The target was a thioredoxin family protein from an unclassified Caballeronia.

Target sequence: MASVLVDSAAFAVVLDMQALDEAGFDAGLASAGDELAVVFFWGRDCFNCEIAEKAMLAKPDAIRALGLKWFHSNVYAHRELSRRFMLHGVPTWFFFHRGKRLGRVTGWHGLAQFETAVKAAREKIGAAQKKL

Starting nanobody (VHH), numbered sequentially along the chain: QVQLVESGGGLVQAGGSLRLSCAASGRNVRIRTMGWFRQAPGKERDIVAAIHSSSGDTYYADSVKGRFTISRDNAKNTVYLQMNSLKPEDTAVYYCNALALNLRTGKRYESWGQGTQVTVSS

The two are predicted to dock like this:
């Protein structure tokens, strides 16, 4: 029986995702500039991560249309990030703008739920800019 | 906008080979990923293979792993799909696709070719 593995090269290739490690996390995230960034936290031997990967790769044009700057991190290889972000499991997505965390999605519950989370994160950017 | 032109499709017997080409052109564009999708009659368009411009890393759908190879010629701004051991179920219109960055606006966008027919007879 074959192990269930996330193919992080598939995300990097198809969705133009950038890998983040512990040391480079903040600098890498800063390269998103003013874009809405998302970090996909995953781990090896994660069945639900593979389900999420396959669902996103089945509709890559819909994922690309969200207009996000994509990053990913293997939390089994970078355990300090799991502790830093208090991850209770994978898959998990965190949204950032200019280094500030805007929200999270835990588990894959379909594209519509993910799109709703993206919209909420964008609304937080707009609200923050009005306070300035 | 980036323009994509496919070529190389045709009719081939099962077990045979074909090589598809996709030439990309355009001003003020940086191509991030190029690849191939296919659409068989009555089905949705599915990803087949992709190659990342900066890393050279590749992706293959499970149905084509070990039979298809995507490659890139950066000097010609062209990607190729070498299709070996073709099966009747590979029959489809094959579309070149690019995920591109508009260098003037900084925004990412998708571009599609018009497609090239591949028909695999038994």
């Amino acid at each position: 029986m074959a192990s269930v593995l996330v193919d992080s090269a598939a995300f990097a290739v198809v969705l133009d995702m950038q890998a983040l490690d512990e040391a480079g996390f903040d600098a890498g995230l800063a390269s998103a500039g003013d874009e809405l960034a998302v970090v996909f936290f995953w781990g090896r031997d994660c069945f639900n991560c593979e389900i999420a990967e396959k669902a996103m790769l089945a509709k890559p044009d819909a994922i690309r249309a969200l207009g996000l700057k994509w990053f990913h991190s293997n939390v089994y290889a970078h355990r300090e990030l799991s502790r830093r972000f208090m991850l209770h499991g994978v898959p998990t997505w965190f949204f950032f703008h200019r280094g500030k965390r805007l929200g999270r999605v835990t588990g894959w519950h379909g594209l519509a739920q993910f799109e709703t989370a993206v919209k909420a994160a964008r609304e937080k950017i707009g609200a923050a800019q009005k306070k300035l | 906008q980036v323009q994509l032109v496919e070529s190389g499709g045709g009719l081939v017997q099962a077990g045979g080979s074909l090589r598809l080409s996709c030439a990309a052109s355009g001003r003020n564009v940086r191509i991030r990923t190029m690849g191939w999708f296919r659409q068989a009659p009555g089905k949705e368009r599915d990803i087949v293979a992709a190659i990342h411009s900066s890393s050279g890393d590749t992706y293959y759908a499970d149905s084509v792993k070990g039979r298809f190879t995507i490659s890139r010629d950066n000097a010609k701004n062209t990607v190729y799909l070498q299709m070996n051991s073709l099966k009747p179920e590979d029959t489809a219109v094959y579309y070149c696709n690019a995920l591109a960055l508009n260098l003037r606006t900084g925004k990412r966008y998708e571009s599609w070719g018009q497609g090239t027919q591949v028909t695999v007879s038994s």

All structures and effects described here were computed, not measured in experiments.

The first round combined Arg32Tyr in CDR1 with Thr58Ser in CDR2, and predicted binding was greatly reduced. Arg32 had formed a salt bridge with target Asp16, while Thr58 only grazed target Val13. Losing the charge pair may have mattered, but the variant could not be placed reliably and neither swap was tested alone.

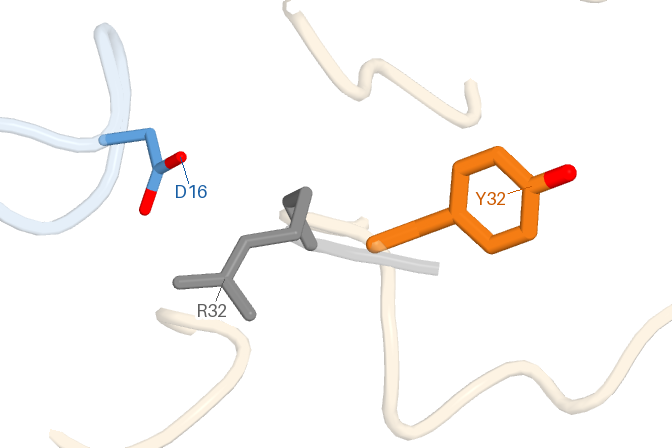
Arg32Tyr near target Asp16, with the variant laid onto the earlier pose (old side chain gray, new orange, target residues blue). Only one of the repeated predictions is pictured each time, with dashes for its possible hydrogen bonds; the text goes by what most predictions agree on, which may be fewer bonds.

With Thr33Val in CDR1 and Lys107Arg and Glu110Gln in CDR3, predicted binding improved, and all three were carried forward. Glu110 had formed a salt bridge with target Arg64 but sat close to the like-charged target Asp61. Neutral Gln110 hydrogen-bonded to both, plausibly relieving repulsion. Val33 lost threonine's hydrogen bond to the backbone of target Val13 but packed against Val13 and Asp16, and Arg107 came near target Arg122. No single swap could be credited.

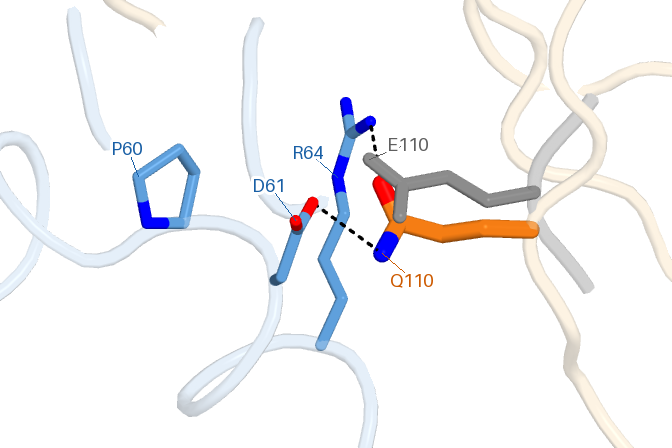
Glu110Gln beside target Pro60, Asp61 and Arg64.

Gly106Arg in CDR3 had a positive predicted effect and joined the running best. Like the glycine, the arginine only brushed target Glu35, so its own contacts did not explain the gain. Elsewhere, binder Phe37 gained packing on target Asp61 and binder His52 on target Val13, while Gln110 shifted its hydrogen bonding to the Asp61 backbone.

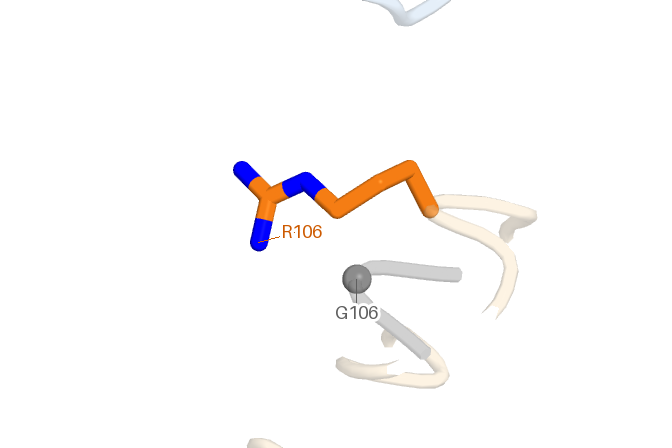
Gly106Arg, with no target residue close enough to be drawn.

Pairing Val33Gly with Asn97Glu in CDR3 gave what was expected to be a much weaker binder. Glu97 turned asparagine's hydrogen bond with target Arg64 into a salt bridge, but glycine left no side chain to pack on target Val13. Binder Glu44 also lost its salt bridge with target Lys59. The new charge pair apparently did not make up for the losses.

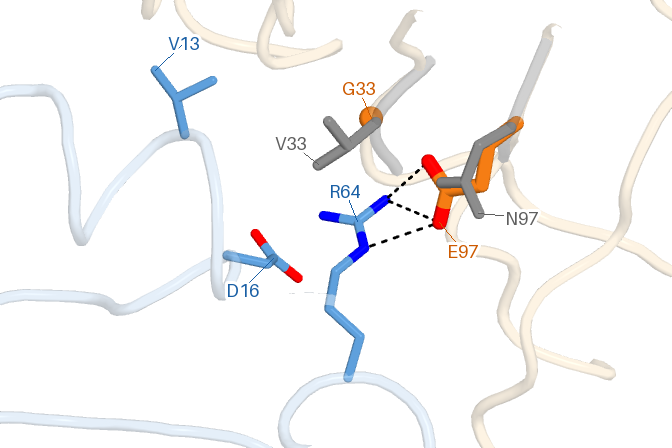
Val33Gly and Asn97Glu with target Val13, Asp16 and Arg64.

Tyr59Met in CDR2 reduced predicted binding. The tyrosine had covered Ala10, Val13 and Val14 on a target helix, whereas methionine reached only Ala10 and Val14. Binder His52 lost its packing on Val13 too. A broad ring probably covers this hydrophobic patch better than a slender, flexible chain.

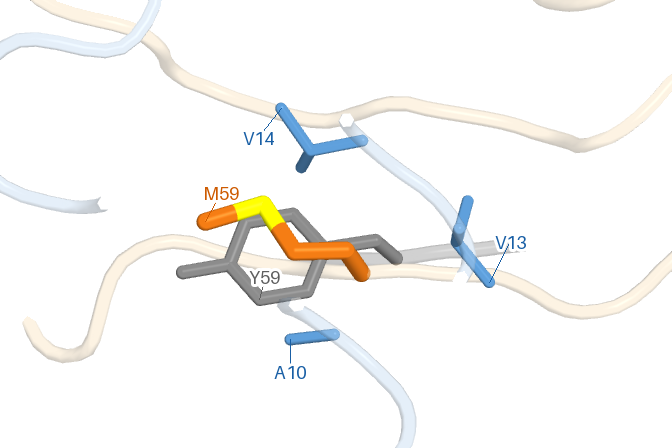
Tyr59Met against target Ala10, Val13 and Val14.

The next round brought Ala50Lys, Asp57Phe and Tyr59Phe together in CDR2, and the predicted effect was strongly negative. Ala50 and Asp57 had lain at the edge of target Val13, the helix residue that Tyr59 also covered. Larger side chains may have crowded this area, but no dependable pose emerged, and phenylalanine at 59 could not be judged separately.

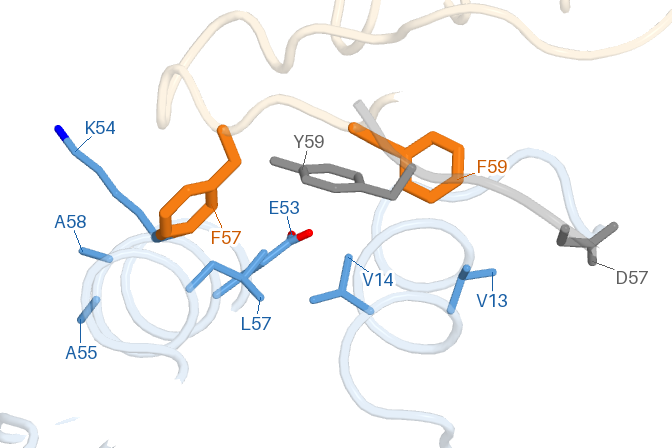
Tyr59Phe and Asp57Phe with target residues including Val13, Val14, Leu57 and Ala58.

After Asn97His, predicted binding was reduced. Asparagine had hydrogen-bonded to target Arg64, while histidine made no lasting contact. Framework residues Phe37 and Ile47 also lost their packing on target Asp61 and Pro60, respectively. The small amide seemed to fit this site better than the ring.

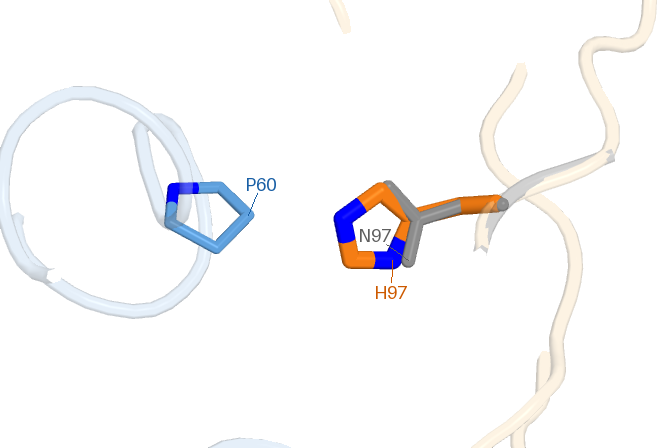
Asn97His near target Pro60, with the old binder laid onto the new pose.

Tyr59Lys, together with Leu99Ile and Leu101Ile in CDR3, sharply reduced predicted binding. Lysine only skimmed target Ala9, Ala10 and Val13, giving up the tyrosine's packing. Ile99 still lay against target Arg64 and added Leu15, and position 101 stayed in marginal contact with target Glu35. A charged chain on the hydrophobic patch was a plausible cause, although it was not isolated.

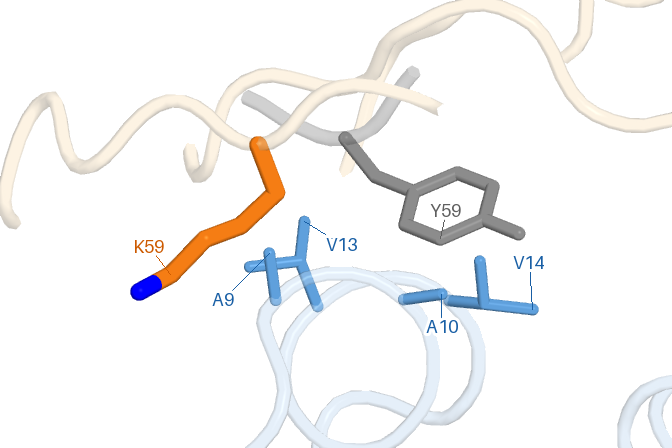
Tyr59Lys beside target Ala9, Ala10, Val13 and Val14.

The variant with Tyr59Leu and Leu99Lys was expected to bind far more weakly, and its position on the target was uncertain. Leucine removed the ring that had covered the target helix, and lysine put a positive charge where Leu99 had rested on target Arg64. Either could have contributed.

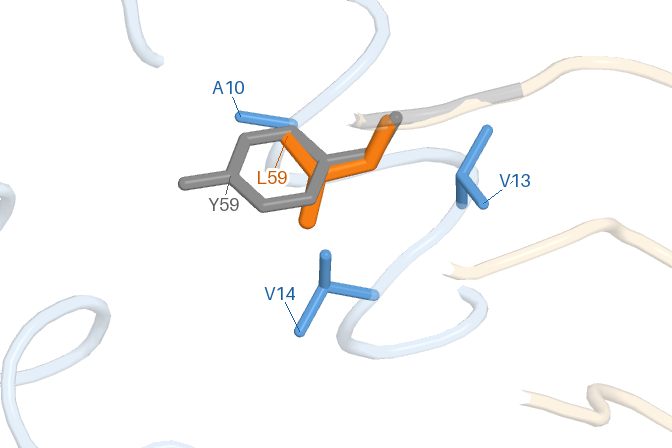
Tyr59Leu near target Ala10, Val13 and Val14, with the variant laid onto the earlier pose.

For Arg108Ser in CDR3, the predicted effect was negative. Arginine had formed salt bridges with target Asp16 and Glu35 and packed on target Gly67 and Lys69. Serine hydrogen-bonded to Glu35 and kept the Gly67 contact, but could not span the acidic residues. Their attraction to arginine apparently outweighed any repulsion from Lys69.

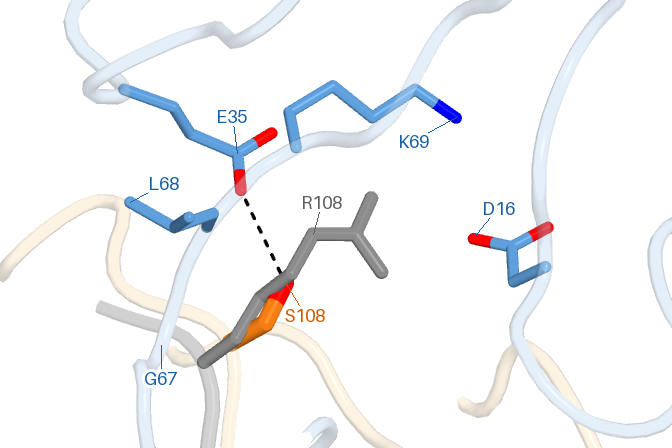
Arg108Ser with target Asp16, Glu35, Gly67, Leu68 and Lys69.

Asp57Glu left predicted binding essentially unchanged and was not kept. The longer side chain packed on target Ala9 and Val13, where aspartate had hardly reached Val13. Laying an acidic side chain against nonpolar residues seemed to offer little net benefit.

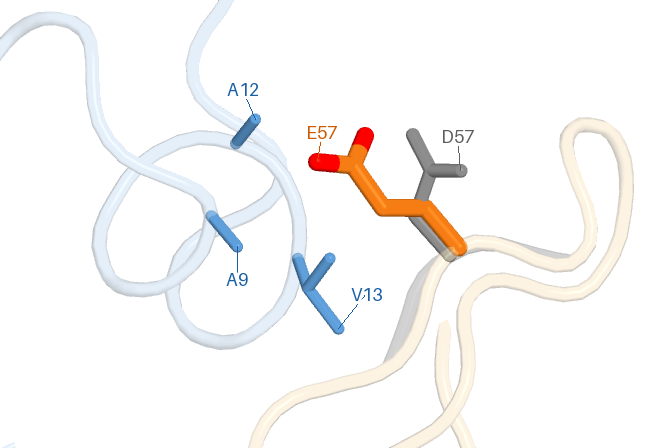
Asp57Glu beside target Ala9, Ala12 and Val13.

When Leu101Pro was combined with Arg108Leu, predicted binding fell steeply. Leu108 packed on target Asp16 but could form no salt bridges, and Pro101 lost the leucine's faint contact with target Glu35. Binder Gln110 and Trp112 gained hydrogen bonds to target Asp61, to no overall benefit. Losing the arginine probably contributed, as with serine, and proline may also have distorted the loop.

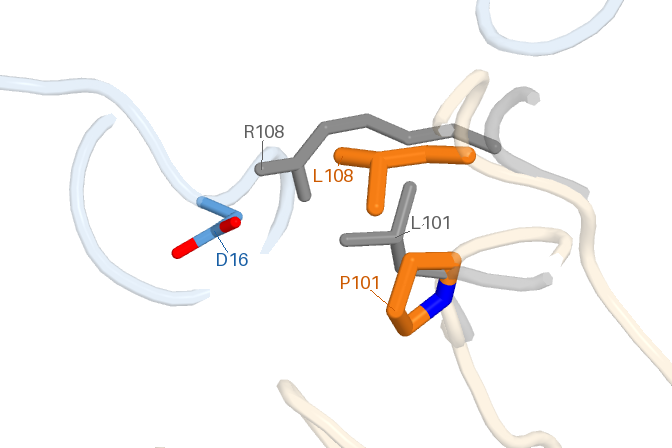
Arg108Leu and Leu101Pro with target Asp16, the old binder laid onto the new pose.

Asp57Asn, Tyr59Ser and Arg108Glu together had a large negative predicted effect, leaving no reliable model of the complex. Serine removed the ring from the target helix, and glutamate reversed the charge that had paired with target Asp16 and Glu35. Both were plausible causes, while Asp57 had made little contact to begin with.

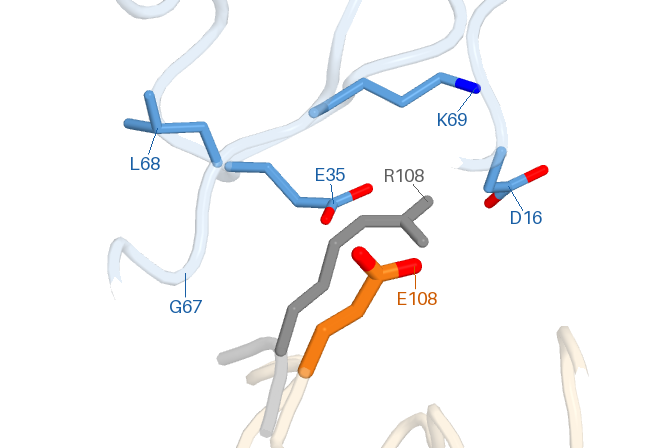
Arg108Glu among target Asp16, Glu35, Gly67, Leu68 and Lys69, with the variant laid onto the earlier pose.

Val33Thr with Thr105Arg in CDR3 was expected to make a stronger binder, and this became the running best. Threonine, the starting residue at 33, restored the hydrogen bond to the backbone of target Val13 while keeping valine's packing there. Position 105 had no steady contact before or after, but neighbouring Arg106 and Arg107 now packed on target Asp34 and Arg122, respectively. The gain could have come from either swap or both.

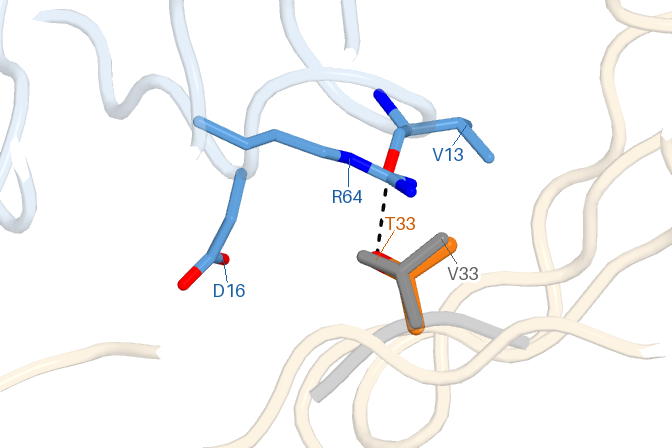
Val33Thr with target Val13, Asp16 and Arg64.

A round with His52Thr and Asp57Ser in CDR2 and Arg104Ser in CDR3 reduced predicted binding. Thr52 kept histidine's packing on target Val13 but not its hydrogen bond to target Asp16, and binder Ile47 and Tyr59 both lost their packing on target Val14. Position 57 remained peripheral and 104 still made no steady contact, so the swap at 52 was the likeliest cause, though unproven.

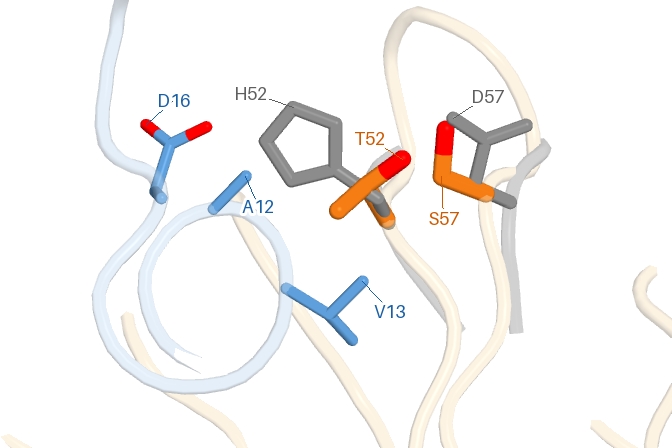
His52Thr and Asp57Ser near target Ala12, Val13 and Asp16.

Leu99Ala greatly reduced predicted binding. Alanine still touched target Arg64, but further along CDR3, Leu101, Arg106 and Arg107 lost their packing on target Glu35, Asp34 and Arg122, respectively. The leucine's bulk may have helped hold the loop against the target.

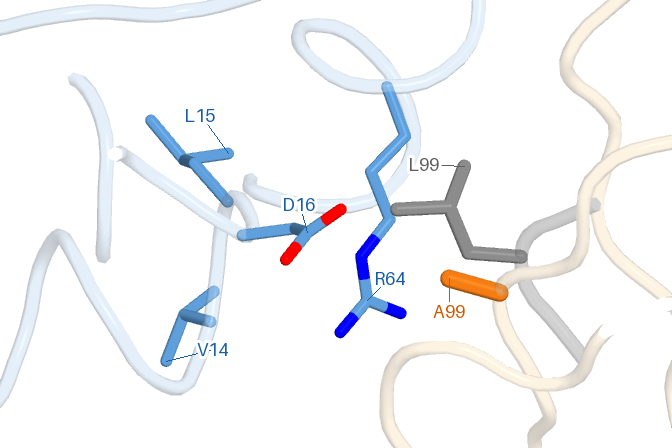
Leu99Ala with target Val14, Leu15, Asp16 and Arg64.

The predicted effect of Arg107Lys, a return to the starting residue, was strongly negative. Arginine had packed on target Arg122 despite their like charges, whereas lysine made no persistent contact. Binder Glu44 also lost its salt bridge with target Lys59. Flat guanidinium groups can stack on one another, which might explain why keeping the charge alone was not enough.

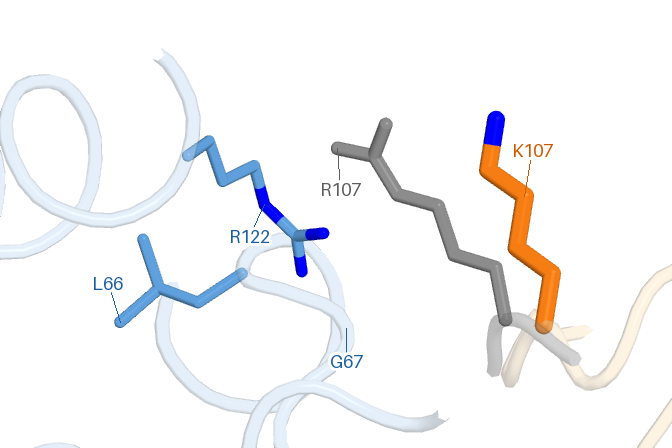
Arg107Lys near target Leu66, Gly67 and Arg122.

The best design overall came from the Val33Thr and Thr105Arg round. It differed from the start by Thr105Arg, Gly106Arg, Lys107Arg and Glu110Gln, all in CDR3. Its interface was modelled with confidence, and it was expected to bind much more strongly than the starting nanobody.

Final sequence: QVQLVESGGGLVQAGGSLRLSCAASGRNVRIRTMGWFRQAPGKERDIVAAIHSSSGDTYYADSVKGRFTISRDNAKNTVYLQMNSLKPEDTAVYYCNALALNLRRRRRYQSWGQGTQVTVSS

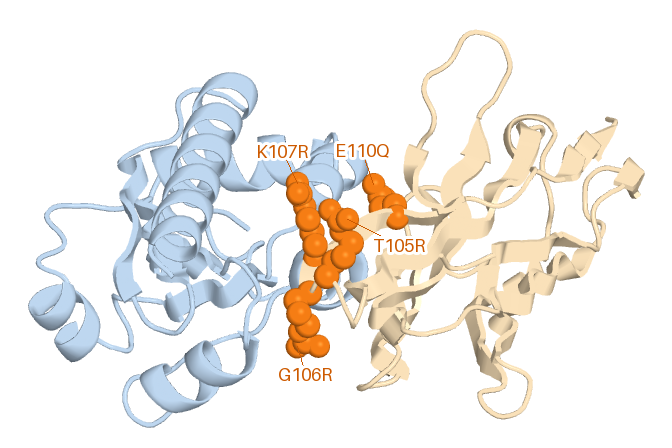
The final complex, with the target pale blue, the binder pale orange and side chains that differ from the start as orange spheres.

Against this target, the predictions favored covering the hydrophobic patch of Ala10, Val13 and Val14 with binder Tyr59, supported by Ile47 and by Thr33, which both packed and hydrogen-bonded. The target's Asp16 and Glu35 called for a long, positive side chain at binder position 108, with Arg32 and His52 also engaging Asp16. Around target Asp61 and Arg64, the favored designs had neutral amides at 97 and 110 and a bulky leucine at 99. Arginine was preferred to lysine at 107, opposite target Arg122, and to glycine at 106, near target Asp34. The predictions argued against replacing Tyr59 with a nonaromatic residue, removing or reversing the charge at 108, shrinking Leu99 and putting histidine at 97. Extra contacts from position 57 brought no predicted gain.